# Side-chain swaps in an antibody Fv against a LuxR C-terminal-related transcriptional regulator

Target, a LuxR C-terminal-related transcriptional regulator from Actinomycetes (possibly a single domain): MSTNSRTASLDAPALSPRERQIMIEWILSDRKSDVCGKLHIAPGTMNSHLSRIREKYDRVGRPAPTKAALLARALQDGYLDLHQL

Starting Fv, numbered sequentially along each chain (H: heavy, L: light; target residues unprefixed): VH: EVQLVESGPALVKPTQTLTLTCSFSGFSLSTSIIIISWIRQPPGKALEWLALILMVGDAEYITYSSSLKTRLTISKDTSKSQVVLTMTNMDPVDTATYYCARMQKLGGDRGLVLDLWGRGTLVTVSS VL: QPVLTQPPSASGTPGQRVTISCSGSSSNIGFSGVSWYQQVPGTAPKLLIYGNNNRPSGVPDRFSGSKSATSASLAISGLQSEDEADYYCAANSKSPRDFYVFGGGTKLTVL

Predicted structure:
């Protein structure tokens, strides 16, 4: 039996597949315009998705107000592997 | 100027819990991400990675060595710029120099490395 | 115990070229490449090579690295007495393995 009892179980935000995609691409990019170009979306659409992602994390008590905080959340939730940085 | 300093007891008795503190200063990062690893080295033996903590704001990501994960807990105190490692049920085989080190990506896609090390602190577990 | 395999010792005379091997797998060196650490006796390790063959500032150009698919090599040309130290390779490992792994270390003696 694993004795990882000290690793807390984290409430998952209810992110859509598109929100997860935008979150991951934003974390891995220097500029929002690069994400918009890659995913073929308008800047306003990207900003709306990022706002919604942050709201969903706030709702589960795991705030992500910055790109760096989103990175920590993506690692915690298994959306990214640490080596991808 | 970035610095890391380990502190803790030089001597612990078998079965006791070891508590080590890594104090870091001079971090002027372009990002708000700090990654600290703990590594140990028994006298005359190889380096062994123990755990890491990635810190950003009030969020964190932690992973442990699989062989030691039931005995290790890593935590942060951002107000003091400190990382704390605890290791339960110490045994004479745990006698080692314990290091904290910064883990960072140094360009390219080559993964994370330990680019800055503390001087280490020797912990002796006396039977 | 060490996931990466290094020879336990190596030796050379001043001026010679010495190589130290590091054998890994697709889940570590083949996945993330290799880094090398130098540890002078009585001191903390220091980063010597990152990203297979890059030197941090302050590391002399007589230190170089190379990598094949799952193995790596550290080369020291123009060997000097101050190069006598322990040398460790290291790599990031693919999940779910331990995130970071070291080789067993190589004690380099300068004769």

Every structure and effect described here was predicted, and none was measured.

## H:Leu52 to Pro and H:Leu112 to Ser

Swapping H:Leu52 to Pro and H:Leu112 to Ser caused a large decrease in predicted affinity from the starting baseline. Both leucines, in CDR-H2 and CDR-H3 respectively, had rested against Leu82, and the variant could not be placed reliably. Loss of hydrophobic cover was a plausible cause, although proline may also have distorted the backbone.

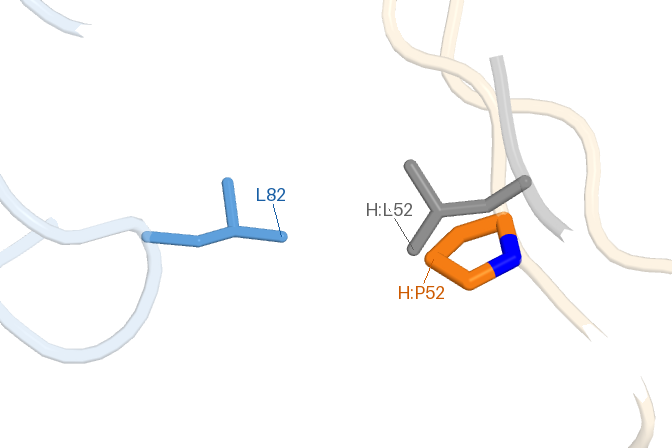
H:Leu52 to Pro beside Leu82, with the old side chain gray, the new one orange and the target blue. Dashes in these pictures mark polar contacts in a single prediction; the text follows the consensus of the predictions, so the two can differ.

## H:Leu54 to Ser and L:Ser95 to Thr

With H:Leu54 to Ser and L:Ser95 to Thr, the design was predicted to bind worse. H:Leu54 had grazed Ala72, Leu75 and Leu82, while L:Ser95 had only brushed Asp81. No dependable pose emerged, but a small polar residue would be expected to suit that nonpolar patch less well than leucine.

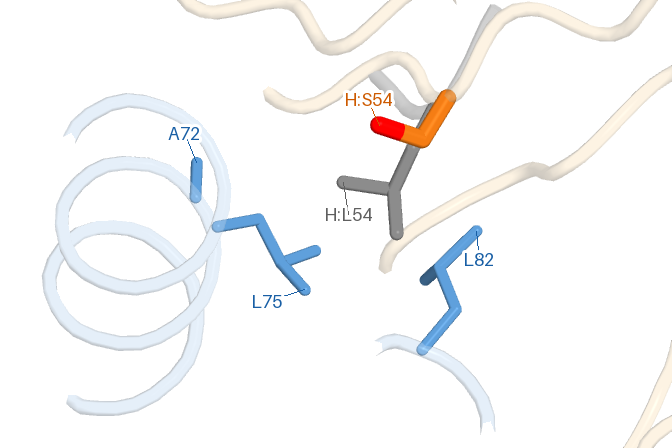
H:Leu54 to Ser near Ala72, Leu75 and Leu82.

## H:Val56 to Asn and H:Leu112 to Thr

The pairing of H:Val56 to Asn and H:Leu112 to Thr underperformed in silico. The valine had lain against the helical Ala68 and Ala69, and the leucine against Leu82. The variant's pose was uncertain, though both swaps added polarity opposite side chains unable to form hydrogen bonds.

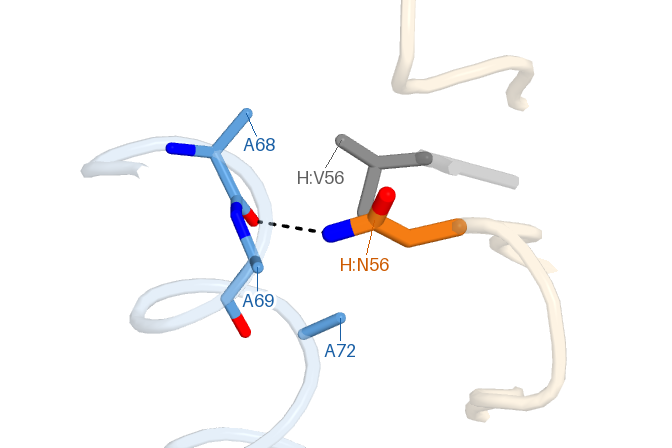
H:Val56 to Asn with Ala68, Ala69 and Ala72.

## H:Val56 to Thr and H:Ala59 to Val

Predicted affinity increased with H:Val56 to Thr and H:Ala59 to Val. Threonine, similar in shape to valine, retained Ala68 but lost Ala69. H:Ala59 had scarcely reached Ala72, Arg73 and Gln76, whereas the larger valine settled against Ala72 and Arg73. Closer packing along this helix may have explained the gain, although neither swap was tested alone. Both entered the baseline.

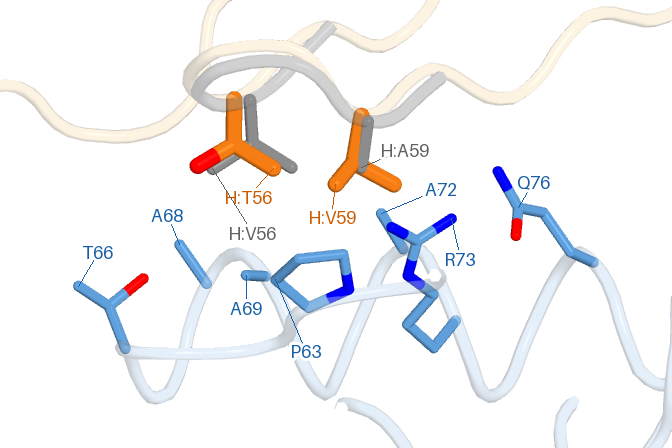
H:Ala59 to Val and H:Val56 to Thr, with Ala68, Ala69, Ala72, Arg73 and Gln76.

## H:Glu60 to Asp and L:Pro96 to Ala

A variant carrying H:Glu60 to Asp and L:Pro96 to Ala outperformed the baseline in silico. The backbone hydrogen bond from H:60 to Gln76 persisted, and neither residue at L:96, in CDR-L3, contacted the target consistently. The pose shifted, but the contacts did not explain the improvement. Both swaps were kept.

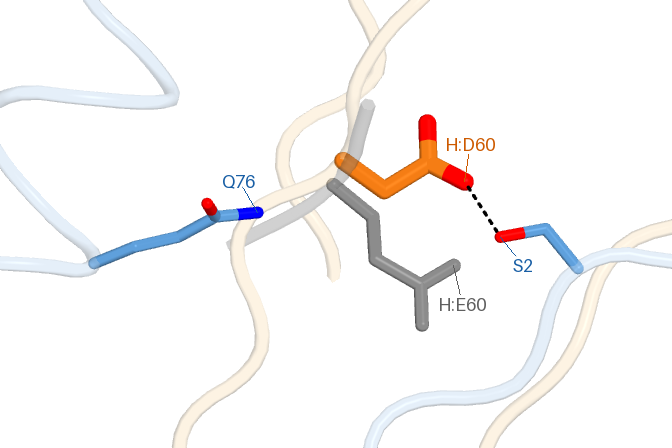
H:Glu60 to Asp with Ser2 and Gln76.

## L:Phe99 to Pro and L:Tyr100 to Val

After L:Phe99 to Pro and L:Tyr100 to Val, the Fv was predicted to bind better, and both were carried forward. Phenylalanine had touched Leu82 and His83, while proline touched only Leu82. L:100 had no stable contact before or after.

Elsewhere, H:Thr56 gained Ala69, H:Asp58 gained Pro65 and H:Tyr61 gained Leu82. H:Lys105 lost its hydrogen bond to the Leu85 backbone, and H:Leu112 its packing against Leu82, though both reappeared in later baseline models. Smaller CDR-L3 residues may have let CDR-H2 seat more closely.

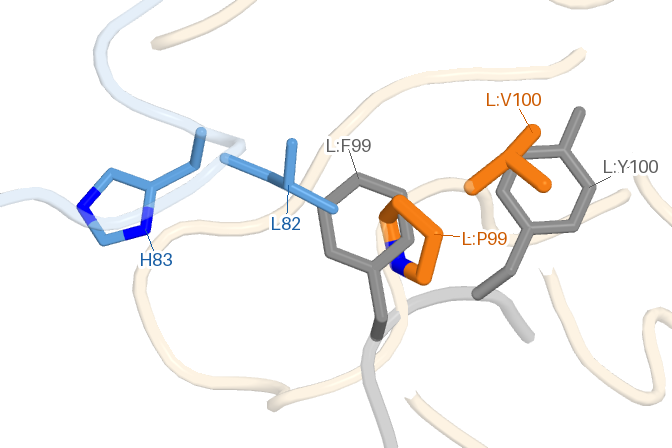
L:Phe99 to Pro and L:Tyr100 to Val, with Leu82 and His83.

## H:Thr56 to Tyr and H:Leu112 to Tyr

Introducing H:Thr56 to Tyr and H:Leu112 to Tyr sharply decreased predicted affinity. H:Tyr56 kept both alanine contacts and hydrogen-bonded to Thr66. H:Tyr112 pressed against Leu82, which the leucine had only skimmed, and bonded to its backbone. However, the pose moved, separating H:Asp58 from Pro65 and H:Val59 from Ala69. The bulky rings appeared to win local contacts at the expense of overall fit.

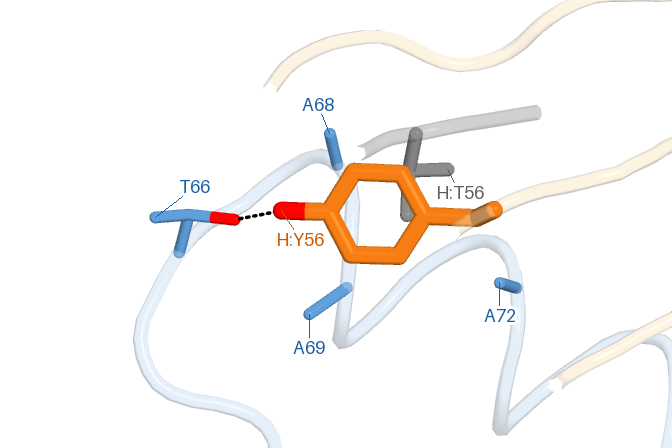
H:Thr56 to Tyr with Thr66, Ala68, Ala69 and Ala72.

## H:Asp60 to Arg and L:Pro99 to Tyr

Together, H:Asp60 to Arg and L:Pro99 to Tyr underperformed in silico. The backbone bond to Gln76 survived the charge reversal, and tyrosine added His83 to the Leu82 contact. Yet H:Thr56 and H:Val59 both lost Ala69, and H:Asp58 lost Pro65. This partly reversed the sixth round, suggesting that an aromatic ring at L:99 hindered CDR-H2 seating, although the arginine could also have contributed.

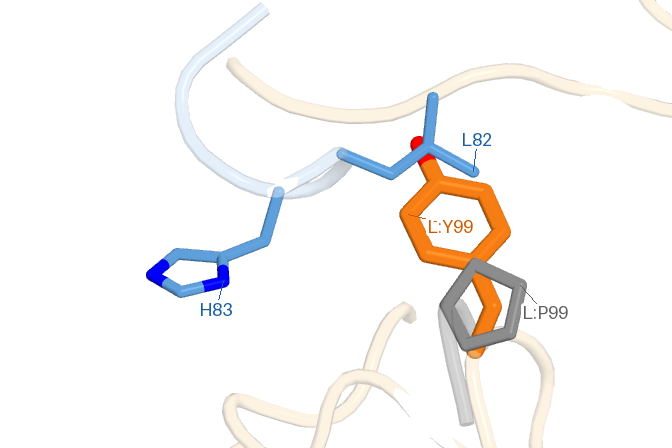
L:Pro99 to Tyr with Leu82 and His83.

## L:Phe31 to Ile

The single swap L:Phe31 to Ile increased predicted affinity and joined the baseline. Both residues at this CDR-L1 position lay against His83, so the gain belonged to this swap but involved no new partner. A compact aliphatic side chain may simply have fitted the histidine better than a ring.

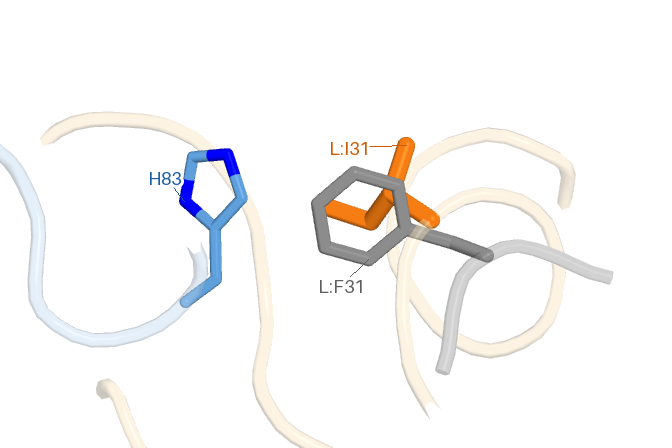
L:Phe31 to Ile beside His83.

## H:Ile33 to Pro and L:Asn92 to Ile

Predicted affinity was essentially unchanged by H:Ile33 to Pro and L:Asn92 to Ile, and neither was retained. In CDR-H1, proline gave up the isoleucine's contact with Ala68 and only grazed Leu71. L:Ile92 reached Leu82 as well as the asparagine's partner, His83, while H:Tyr61 lost Ala72. The gains and losses may have cancelled.

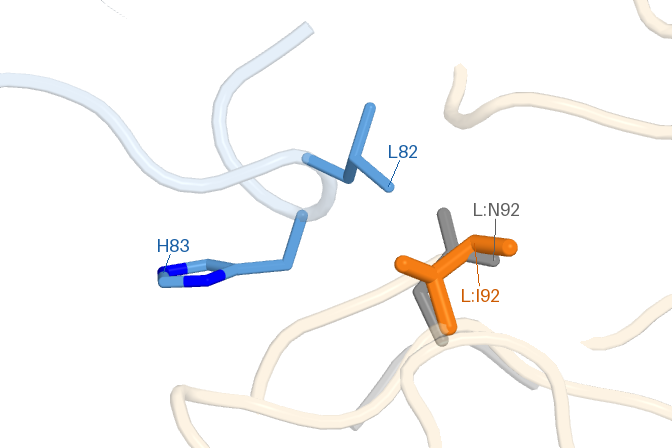
L:Asn92 to Ile with Leu82 and His83.

## H:Tyr61 to Met and H:Leu112 to Lys

The design with H:Tyr61 to Met and H:Leu112 to Lys was predicted to bind far worse. The tyrosine had spanned Ala72, Leu75, Gln76 and Leu82, and the leucine had also met Leu82. No reliable pose remained. Flexible methionine may have been a poor substitute for the broad ring, and lysine would have brought charge to a hydrophobic site.

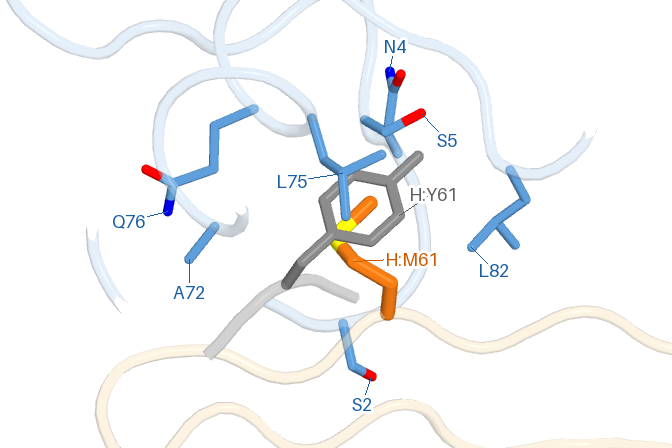
H:Tyr61 to Met with target residues including Ala72, Leu75, Gln76 and Leu82.

## H:Leu54 to Gly and L:Lys94 to Ser

Combining H:Leu54 to Gly and L:Lys94 to Ser produced a large decrease in predicted affinity. Glycine kept none of the leucine's light contacts with Leu71, Ala72, Leu75 and Leu82, and serine only brushed His83, against which the lysine had rested. The pose shifted, with H:Ile33 moving from Ala68 to Leu71. As in the second round, H:Leu54 may have filled space that mattered more than its faint contacts implied.

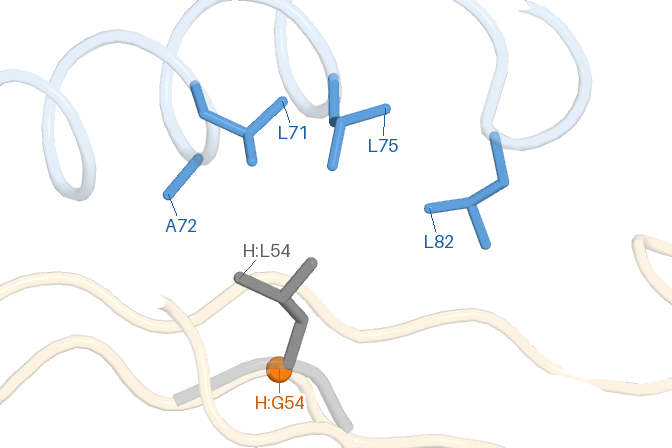
H:Leu54 to Gly with Leu71, Ala72, Leu75 and Leu82.

## H:Asp58 to Glu and L:Asn92 to Ile

In silico, H:Asp58 to Glu with L:Asn92 to Ile roughly matched the baseline, which was kept. The longer acid preserved the contact with Pro65, and isoleucine again added Leu82 to His83. Losses between H:Tyr61 and Ala72, and between H:Lys105 and Leu85, may have offset the extra packing.

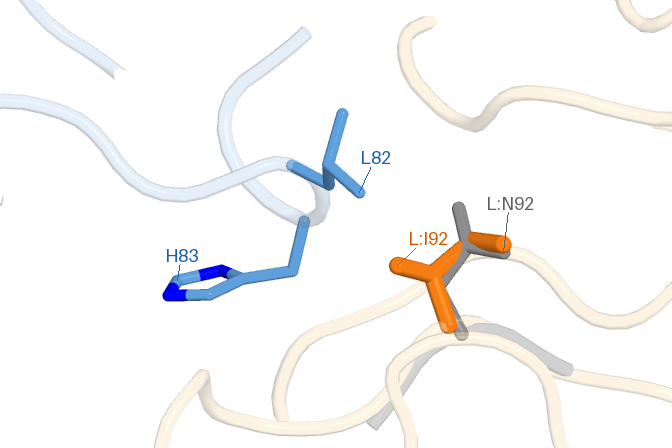
L:Asn92 to Ile beside Leu82 and His83.

## H:Thr56 to Asn and L:Ser93 to Arg

Predicted affinity decreased with H:Thr56 to Asn and L:Ser93 to Arg. Asparagine stayed against Ala68 and hydrogen-bonded to its backbone, but lost Ala69. Serine and arginine alike made only glancing contact with His83. Read alongside the third and seventh rounds, this suggested that compact, beta-branched residues suited the two alanines, although H:56 was never changed alone.

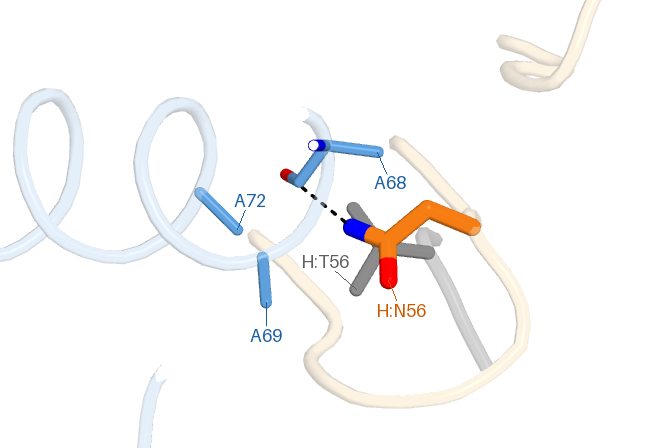
H:Thr56 to Asn with Ala68, Ala69 and Ala72.

## H:Val59 to Lys and H:Lys105 to Asn

The swaps H:Val59 to Lys and H:Lys105 to Asn underperformed by a wide margin in silico. The valine had contacted Ala69, Ala72 and Arg73, while H:Lys105 had lain against the terminal Leu85 and bonded to its backbone. The variant's placement was unresolved. Lysine at H:59 might have been crowded by the helix or repelled by Arg73, and asparagine might have been too short to reach Leu85.

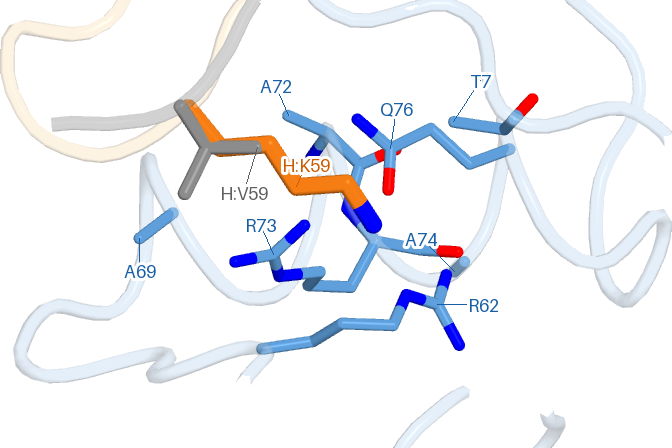
H:Val59 to Lys laid onto the baseline pose, with target residues including Ala69, Ala72 and Arg73.

## L:Asn92 to Ile and L:Lys94 to Ser

With L:Asn92 to Ile and L:Lys94 to Ser, the Fv was predicted to bind about as well as the baseline, and neither swap was adopted. Isoleucine again added Leu82, and both positions kept His83. Tolerance of L:Ser94 here pointed to H:Leu54 to Gly as the likelier cause of the twelfth round's decline.

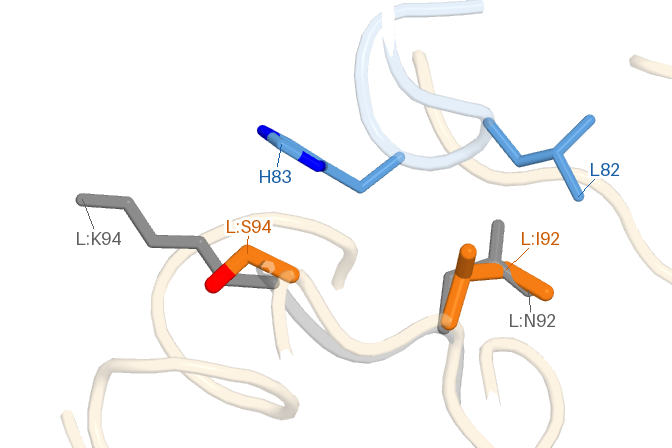
L:Asn92 to Ile and L:Lys94 to Ser, with Leu82 and His83.

## The best design and the target's preferences

The best design, from the ninth round, had this sequence: VH: EVQLVESGPALVKPTQTLTLTCSFSGFSLSTSIIIISWIRQPPGKALEWLALILMTGDVDYITYSSSLKTRLTISKDTSKSQVVLTMTNMDPVDTATYYCARMQKLGGDRGLVLDLWGRGTLVTVSS VL: QPVLTQPPSASGTPGQRVTISCSGSSSNIGISGVSWYQQVPGTAPKLLIYGNNNRPSGVPDRFSGSKSATSASLAISGLQSEDEADYYCAANSKSARDPVVFGGGTKLTVL

It carried H:Thr56, H:Val59, H:Asp60, L:Ile31, L:Ala96, L:Pro99 and L:Val100. It was predicted to bind far better than the starting Fv, and its interface was modelled with confidence.

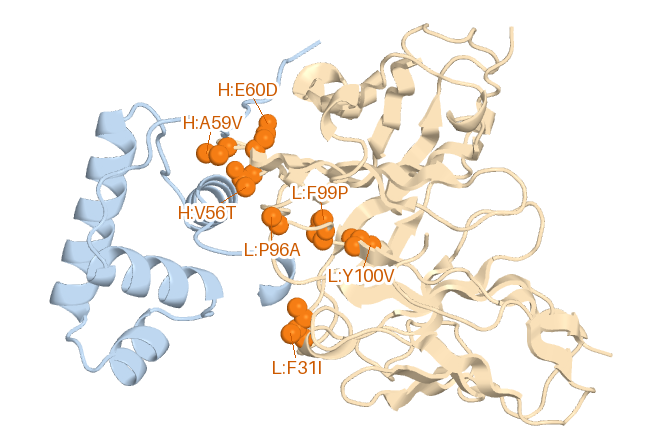
The final complex, with the target pale blue, the binder pale orange and the changed side chains as orange spheres.

The predictions favored close, largely nonpolar packing along the helical face from Ala68 to Gln76. This meant compact, branched residues at H:56 and H:59, leucine at H:54 and the broad ring of H:Tyr61, with H:Asp60 bonding to Gln76 through its backbone. Around Leu82 they favored H:Leu52, H:Leu112 and the small L:Pro99, and at His83 they preferred isoleucine to phenylalanine at L:31. H:Lys105 and H:Arg110 held the target's C-terminus, while heavy-chain framework residues met Ser2, Asn4 and Arg6, although of these only H:Lys105 was varied.

The predictions disfavored designs that shrank H:54, replaced H:Leu112 with a polar, charged or aromatic residue, put asparagine or tyrosine at H:56, or placed lysine at H:59. These inferences came from paired swaps. Extra contacts and hydrogen bonds brought no predicted benefit when CDR-H2 lost its fit against the helix.